A tryptophan on one helix of the YjcQ protein from Negativicutes marks the site considered here. It lies in a hydrophobic patch with acidic residues at its rim, beside two strands joined by a charged loop.

Target sequence: MAKNDYSVIVCIILSYMYECLKTGKQVKLELMNPEALKLCDNYWMYIIRHLVKDGYIEGVLCTHTKEGYSFTFDDINITPKGIEYLQENSYMQKAKETVRSLANFTSLTSALVKMGLTVAKL

Starting minibinder, 78 residues: GESREELKRRALEAAEELLEMAKNGVWFPRSQLRSARRGIRLLRGGPESEEEIYREYKDDLEDYTRVAEEIKRQRRQQ

Predicted complex (target, then binder):
């Protein structure tokens, strides 16, 4: 897997949100937005939209626009289905290995540190 | 029917509202924010700029109006 593969980015987002849930901290959009993850907006929109559509996250209202989508956040959170997917899905397990091996990239390492994600928590 | 001038006024108001919503935590793609800011500057630039904007960006300006109203509707249902 490569650092910008769908499963890798999903793994990072869901892991961050699950850590927030476990520690009673609010999800901060600025830690997982396209700038933080070094993604183009269209790919990030696709990822968020599908996490909502597949039932892995909640608290996101999607509004279709000519430029794609806008998102309104109201207590964004990982769902129990998202936790199961993160913990049990074979692509998530492979993605966790990829994130651990890529943790030496400065930009990815910085983002993971700001999210409070250590190798042990992945 | 809504006249061109009525549409331009509503679109300007909606684009400014979109930028205010973005400041208050609604996420928009960067291209949309740049387009909204550019459209506002051109609409405020004078009559010749307004006609050029209307001809080229009418559908975008109508979309801003629709998007702002839909976001407000969704928030009221929260």
């Amino acid at each position: 897997m490569a650092k910008n593969d769908y499963s890798v980015i999903v793994c990072i987002i869901l892991s961050y949100m699950y850590e927030c849930l476990k520690t009673g901290k609010q999800v901060k959009l600025e830690l997982m937005n396209p700038e933080a993850l070094k993604l183009c907006d269209n790919y990030w929109m696709y990822i968020i939209r599908h996490l909502v559509k597949d039932g892995y996250i909640e608290g996101v209202l999607c509004t279709h626009t000519k430029e794609g989508y806008s998102f309104t956040f109201d207590d964004i959170n990982i769902t129990p289905k998202g936790i199961e997917y993160l913990q049990e899905n074979s692509y998530m397990q492979k993605a966790k290995e990829t994130v651990r091996s890529l943790a030496n990239f400065t930009s990815l390492t910085s983002a993971l540190v700001k999210m409070g994600l250590t190798v042990a928590k992945l | 029917g809504e006249s061109r001038e009525e549409l331009k006024r509503r679109a300007l108001e909606a684009a400014e509202e979109l930028l205010e919503m973005a400041k208050n935590g609604v996420w928009f793609p960067r291209s949309q924010l740049r387009s909204a800011r550019r459209g506002i500057r051109l609409l405020r630039g004078g009559p010749e700029s307004e006609e050029e904007i209307y001809r080229e960006y009418k559908d975008d300006l109508e979309d801003y109006t629709r998007v702002a109203e839909e976001i407000k509707r969704q928030r009221r249902q929260q």

At the outset, a binder loop places Trp27 against this tryptophan, target Trp44, while the binder's third helix runs along target residues Leu61 to Lys66. All structures are computer models, and every effect on binding is predicted from them rather than measured. Each design is compared with the parent sequence, the best one found up to that point.

## Design 1: Asn24His

The substitution Asn24His is expected to enhance affinity. Neither side chain makes a lasting contact with the target from this loop position. Nearby, however, binder Gly25 gains a backbone hydrogen bond with target Phe73, and binder Trp27 and Arg30 gain packing against target Phe73 and Asp41, respectively. The benefit therefore seems indirect. His24 is carried forward.

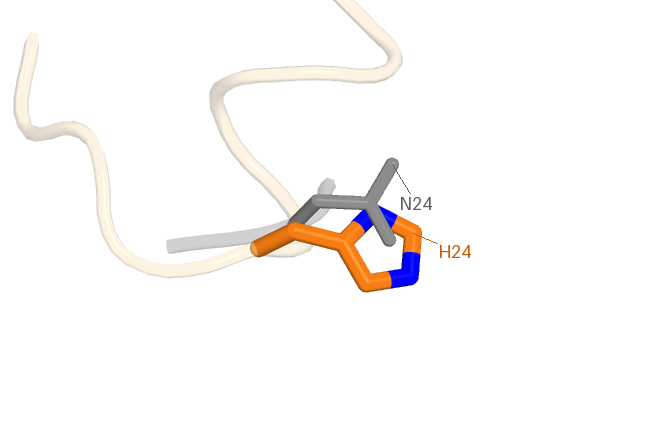
Asn24His, with the old side chain gray and the new one orange; target residues, blue in other close-ups, are too distant to appear. In every panel, a dashed line is a polar contact in that particular model; the text counts only contacts that most of the models share.

## Design 2: Pro29Leu

Pro29Leu is expected to reduce affinity sharply. In the parent sequence, this loop proline rests against target Met45; with leucine, the binder cannot be placed reliably. Both residues are hydrophobic, so proline's compact shape or its restraint of the backbone may be what matters.

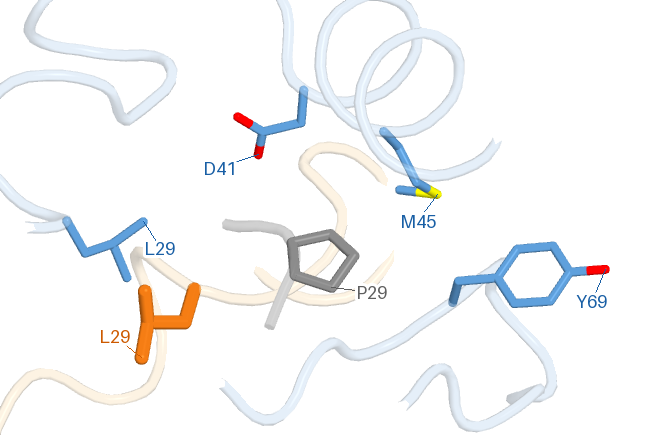
Pro29Leu overlaid on the parent's pose, with target Leu29, Asp41, Met45 and Tyr69.

## Design 3: Ser35Tyr + Asp63Tyr + Gln78Arg

Together, Ser35Tyr + Asp63Tyr + Gln78Arg are expected to reduce affinity greatly, and no dependable complex emerges. In the parent, Asp63 of the third helix hydrogen-bonds to the backbone of target Lys66, Ser35 grazes target Glu67, and Gln78 lies against target Leu61 and Asp74. A bulky ring at position 63 could disturb the fit, but the three effects cannot be separated.

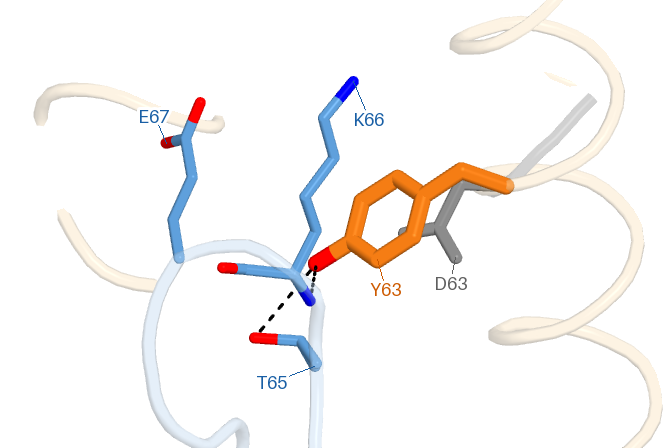
Asp63Tyr beside target Thr65, Lys66 and Glu67.

## Design 4: Arg30Lys + Ile71Val + Arg75Asp

Reduced affinity is expected from Arg30Lys + Ile71Val + Arg75Asp. In the second helix, Lys30 forms salt bridges with target Glu35 and Asp41 but lacks arginine's hydrogen bond to the backbone of target Leu39. In the third, the shorter Val71 only brushes target Thr63, and Asp75 gives up the contact with target Thr72. Binder Gly25 and Trp27 also lose hold of target Phe73, so several small losses may add up.

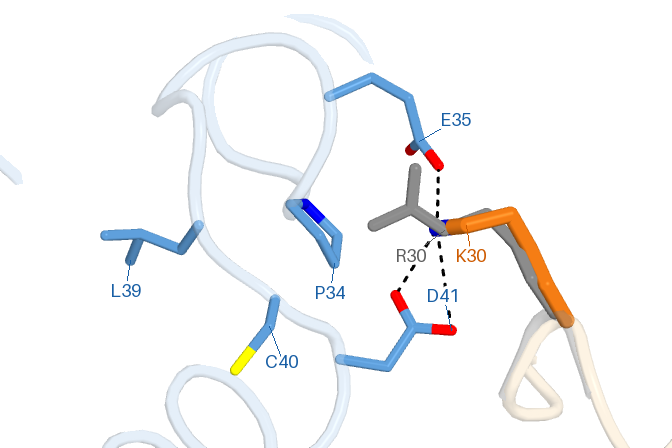
Arg30Lys near target Glu35, Leu39 and Asp41.

## Design 5: Arg30Val + Ile71Met + Arg75Asn

At the same positions, Arg30Val + Ile71Met + Arg75Asn is expected to reduce affinity severely, leaving no trustworthy binding geometry. Valine cannot reproduce the salt bridge to target Asp41. That is a plausible cause, although altered packing on target Thr63 and Thr72 could contribute.

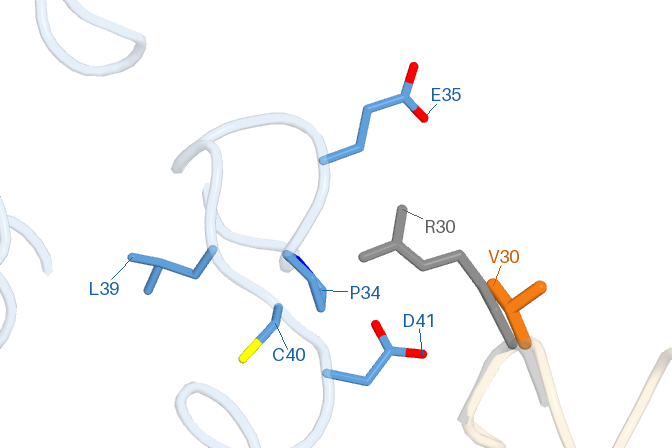
Arg30Val near target Glu35, Leu39 and Asp41.

## Design 6: Gly25Tyr + Glu70Asp + Ile71Thr

A large reduction in affinity is expected with Gly25Tyr + Glu70Asp + Ile71Thr. In the parent, Gly25 pairs with the backbone of target Phe73, while Glu70 and Ile71 both touch target Thr63. The variant's placement is uncertain, so crowding in the loop and shortened side chains on the helix both remain possible explanations.

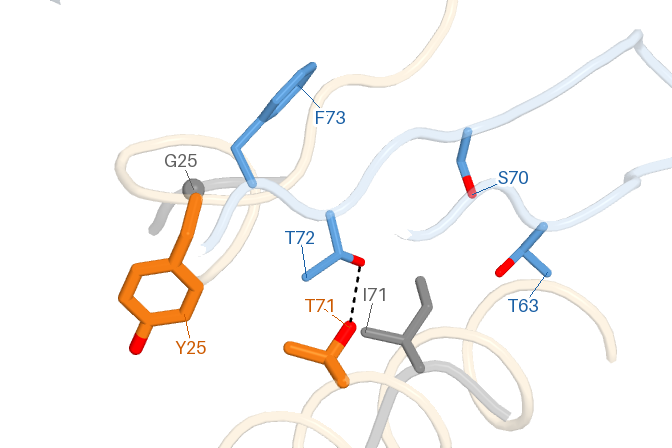
Gly25Tyr and Ile71Thr with target Thr63, Ser70, Thr72 and Phe73.

## Design 7: Pro47Glu

Pro47Glu is expected to enhance affinity and joins the parent sequence. This loop position has no persistent contact with the target before or after, so the contacts do not explain the gain.

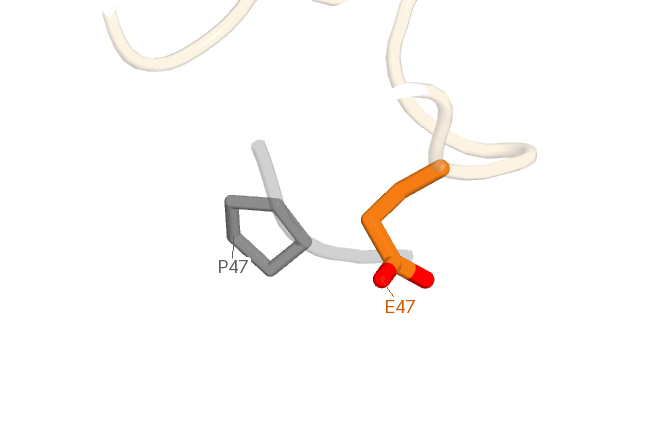
Pro47Glu, with the old binder overlaid on the new pose and no target residue near enough to draw.

## Design 8: Arg30Lys

On its own, Arg30Lys is expected to leave affinity about the same. Lysine loses the hydrogen bond to target Leu39 but keeps the salt bridges to target Glu35 and Asp41, suggesting that positive charge is the main requirement. This also points to positions 71 and 75 as the likelier source of the loss in design 4. The parent sequence is unchanged.

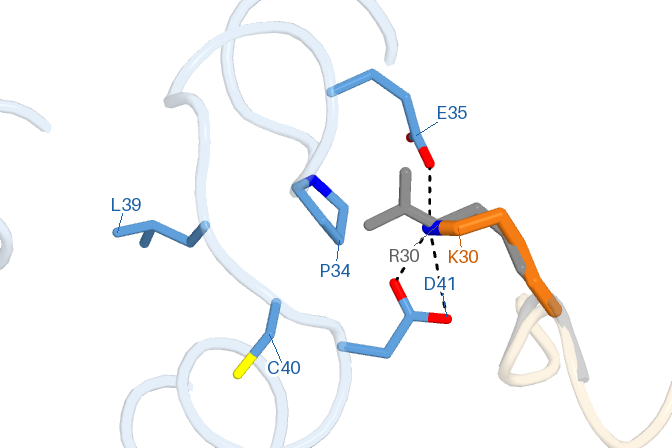
Arg30Lys among target Pro34, Glu35, Leu39 and Asp41.

## Design 9: Gln32Tyr

Enhanced affinity is expected from Gln32Tyr, in the second helix. Glutamine contacts target Glu67, whereas tyrosine lies against both Thr65 and Glu67. Binder Pro29 also gains contacts with target Glu67 and Tyr69. The broad ring probably gives the target's loop a better surface to rest on, and Tyr32 is retained.

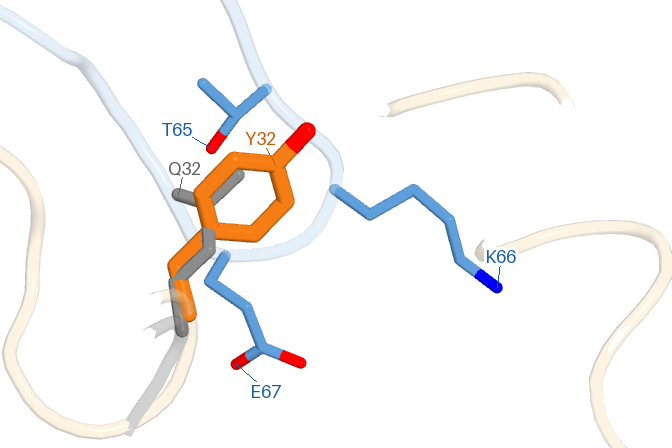
Gln32Tyr beside target Thr65, Lys66 and Glu67.

## Design 10: Gly25Gln + Ser31His + Gln74Ile

The combination Gly25Gln + Ser31His + Gln74Ile is expected to reduce affinity. Gln25 preserves the backbone bond to target Phe73, and His31 still hydrogen-bonds to target Glu67. Ile74 stays against target Leu61 but cannot make glutamine's hydrogen bonds to Cys62 and Thr63, and binder Val26 loses contact with target Thr72. No single substitution can be held responsible.

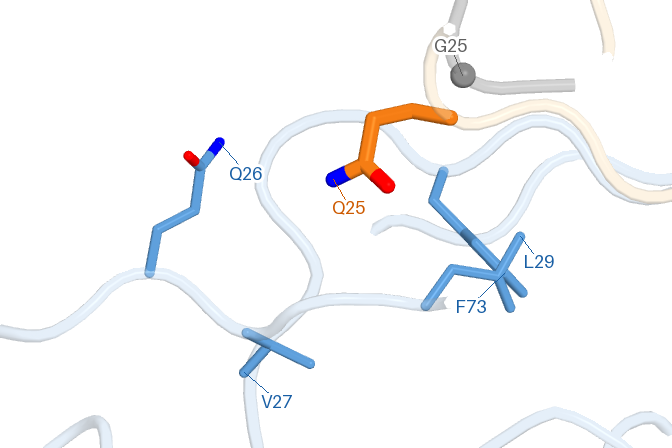
Gly25Gln with target Gln26, Val27, Leu29 and Phe73.

## Design 11: Trp27Val

Trp27Val is expected to reduce affinity. The tryptophan reaches target Leu29, Pro34, Asp41, Trp44, Met45 and Phe71, whereas valine touches only Trp44, Phe71 and Phe73. The backbone bond with target Phe71 survives, but binder Gly25 and Arg30 lose hydrogen bonds. The large indole ring appears both to fill the hydrophobic patch and to keep its neighbors in position.

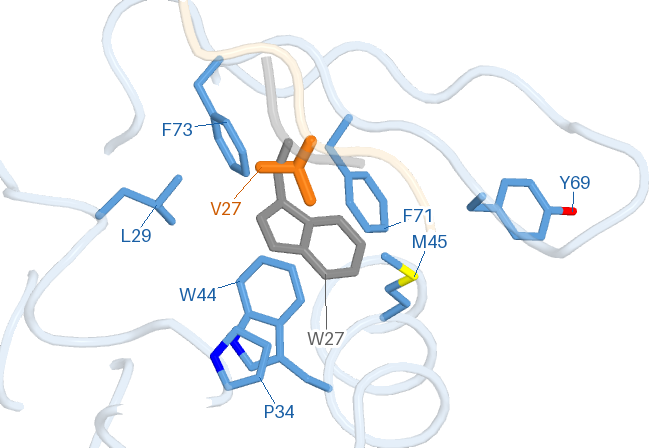
Trp27Val among target Leu29, Pro34, Trp44, Met45, Phe71 and Phe73.

## Design 12: Phe28Tyr

Little change in affinity is expected from Phe28Tyr, which is not adopted. Either ring at this loop position rests on target Ser70, and the added hydroxyl finds no hydrogen-bond partner on the target.

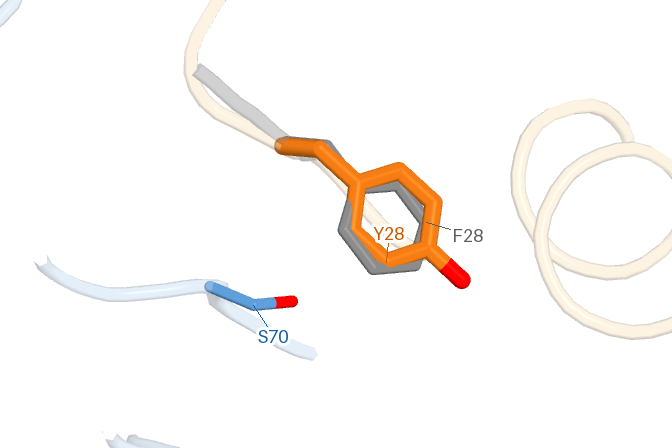
Phe28Tyr beside target Ser70.

## Design 13: Gly1Met

Gly1Met is expected to have no appreciable effect on affinity. Neither residue at the binder's amino terminus engages the target steadily, and the parent keeps glycine.

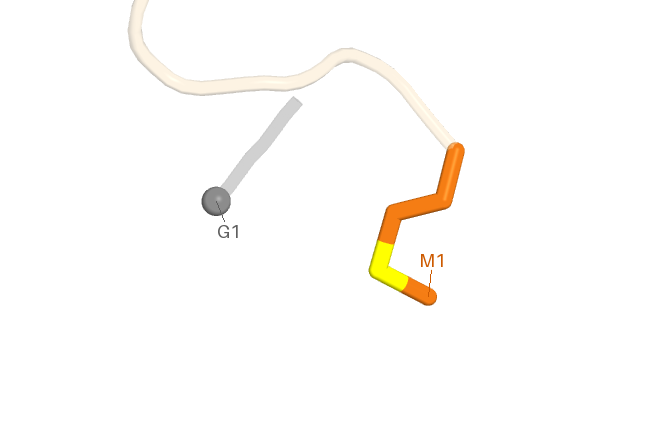
Gly1Met, with the old binder overlaid on the new pose and no target residue within range.

## Design 14: Gln74Asp

With Gln74Asp, predicted affinity is essentially unchanged, and glutamine stays. From the third helix, glutamine touches target Leu61 and hydrogen-bonds to Cys62 and Thr63, while the shorter aspartate scarcely reaches this strand. Those bonds may contribute little, perhaps because water can replace them, so their loss is a doubtful explanation for design 10.

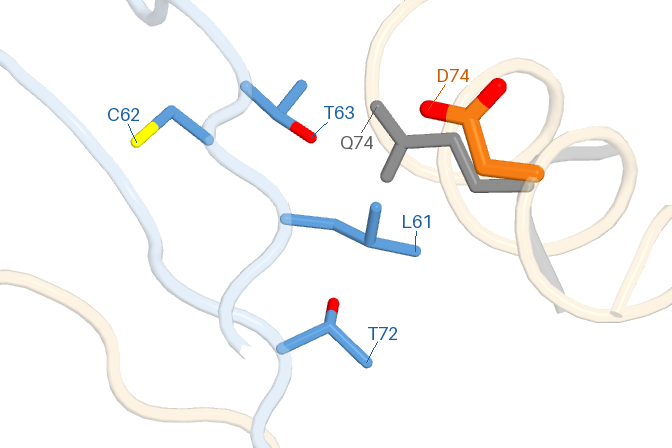
Gln74Asp with target Leu61, Cys62, Thr63 and Thr72.

## Design 15: Arg30Lys + Ser31Ala + Glu56Arg

Arg30Lys + Ser31Ala + Glu56Arg is expected to enhance affinity, and all three are kept. Lys30 forms salt bridges with target Glu35 and Asp41, where this parent's arginine pairs only with Asp41. Ala31 trades a hydrogen bond to target Glu67 for packing against it. Position 56, in the third helix, makes no stable contact, although its charge reversal might act at a distance. Arg30Lys was neutral in an earlier parent, which hints that the other substitutions matter, but neither is tested alone.

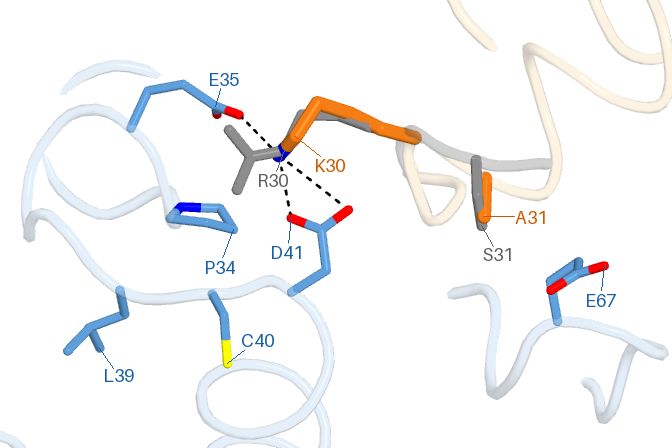
Arg30Lys and Ser31Ala with target Glu35, Asp41 and Glu67.

## Design 16: Tyr32Arg

Tyr32Arg is expected to reduce affinity. Arginine still touches target Thr65 and forms a salt bridge with Glu67, but binder Pro29 and Ala31 lose their packing on target Tyr69 and Glu67, respectively. Target Glu67 also ends up near the like charges of binder Asp60 and Asp63. The new ion pair apparently fails to repay these costs.

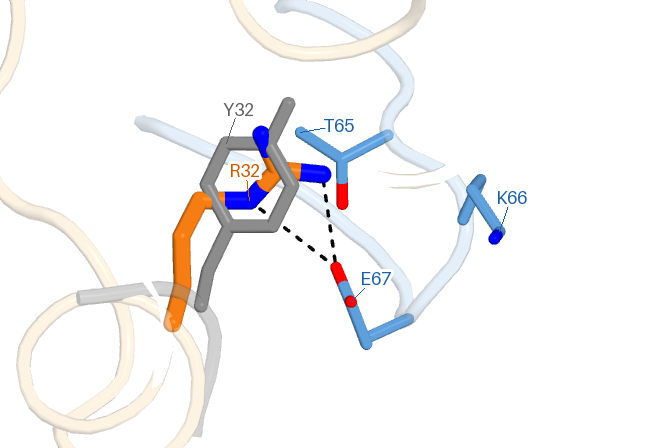
Tyr32Arg beside target Thr65, Lys66 and Glu67.

## The resulting binder

Design 15 is the best overall. It carries Asn24His + Arg30Lys + Ser31Ala + Gln32Tyr + Pro47Glu + Glu56Arg, which together are expected to enhance affinity greatly over the starting sequence, and its interface is modelled with confidence.

Final sequence: GESREELKRRALEAAEELLEMAKHGVWFPKAYLRSARRGIRLLRGGEESEEEIYRRYKDDLEDYTRVAEEIKRQRRQQ

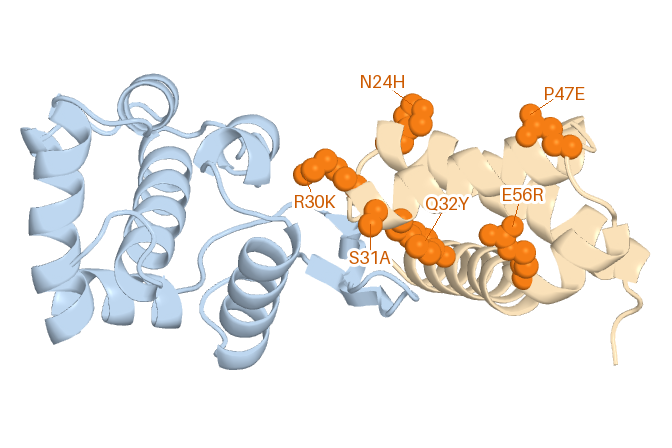
The final complex, with the target pale blue, the binder pale orange and side chains that differ from the start as orange spheres.

## What the target asks of a binder

The predictions favor a binder loop that pairs its backbone with target Phe71 and Phe73, sets a large aromatic residue, Trp27, on the patch around target Trp44, and keeps Pro29 against target Met45. Binder position 30 is best served by lysine or arginine facing target Glu35 and Asp41, and position 32 by tyrosine against target Thr65 and Glu67. Alanine fits between them.

The third helix supplies further contacts through Asp63, Glu70, Ile71 and Arg75. These and Gly25 seem worth preserving, although they are changed only in combinations. Binder positions 28 and 74 tolerate tyrosine and aspartate, respectively, and His24 and Glu47 are favored despite having no steady contact. The predictions argue against shrinking Trp27, putting leucine in place of Pro29, exchanging the packing of Tyr32 for a salt bridge and, less certainly, removing the positive charge at position 30.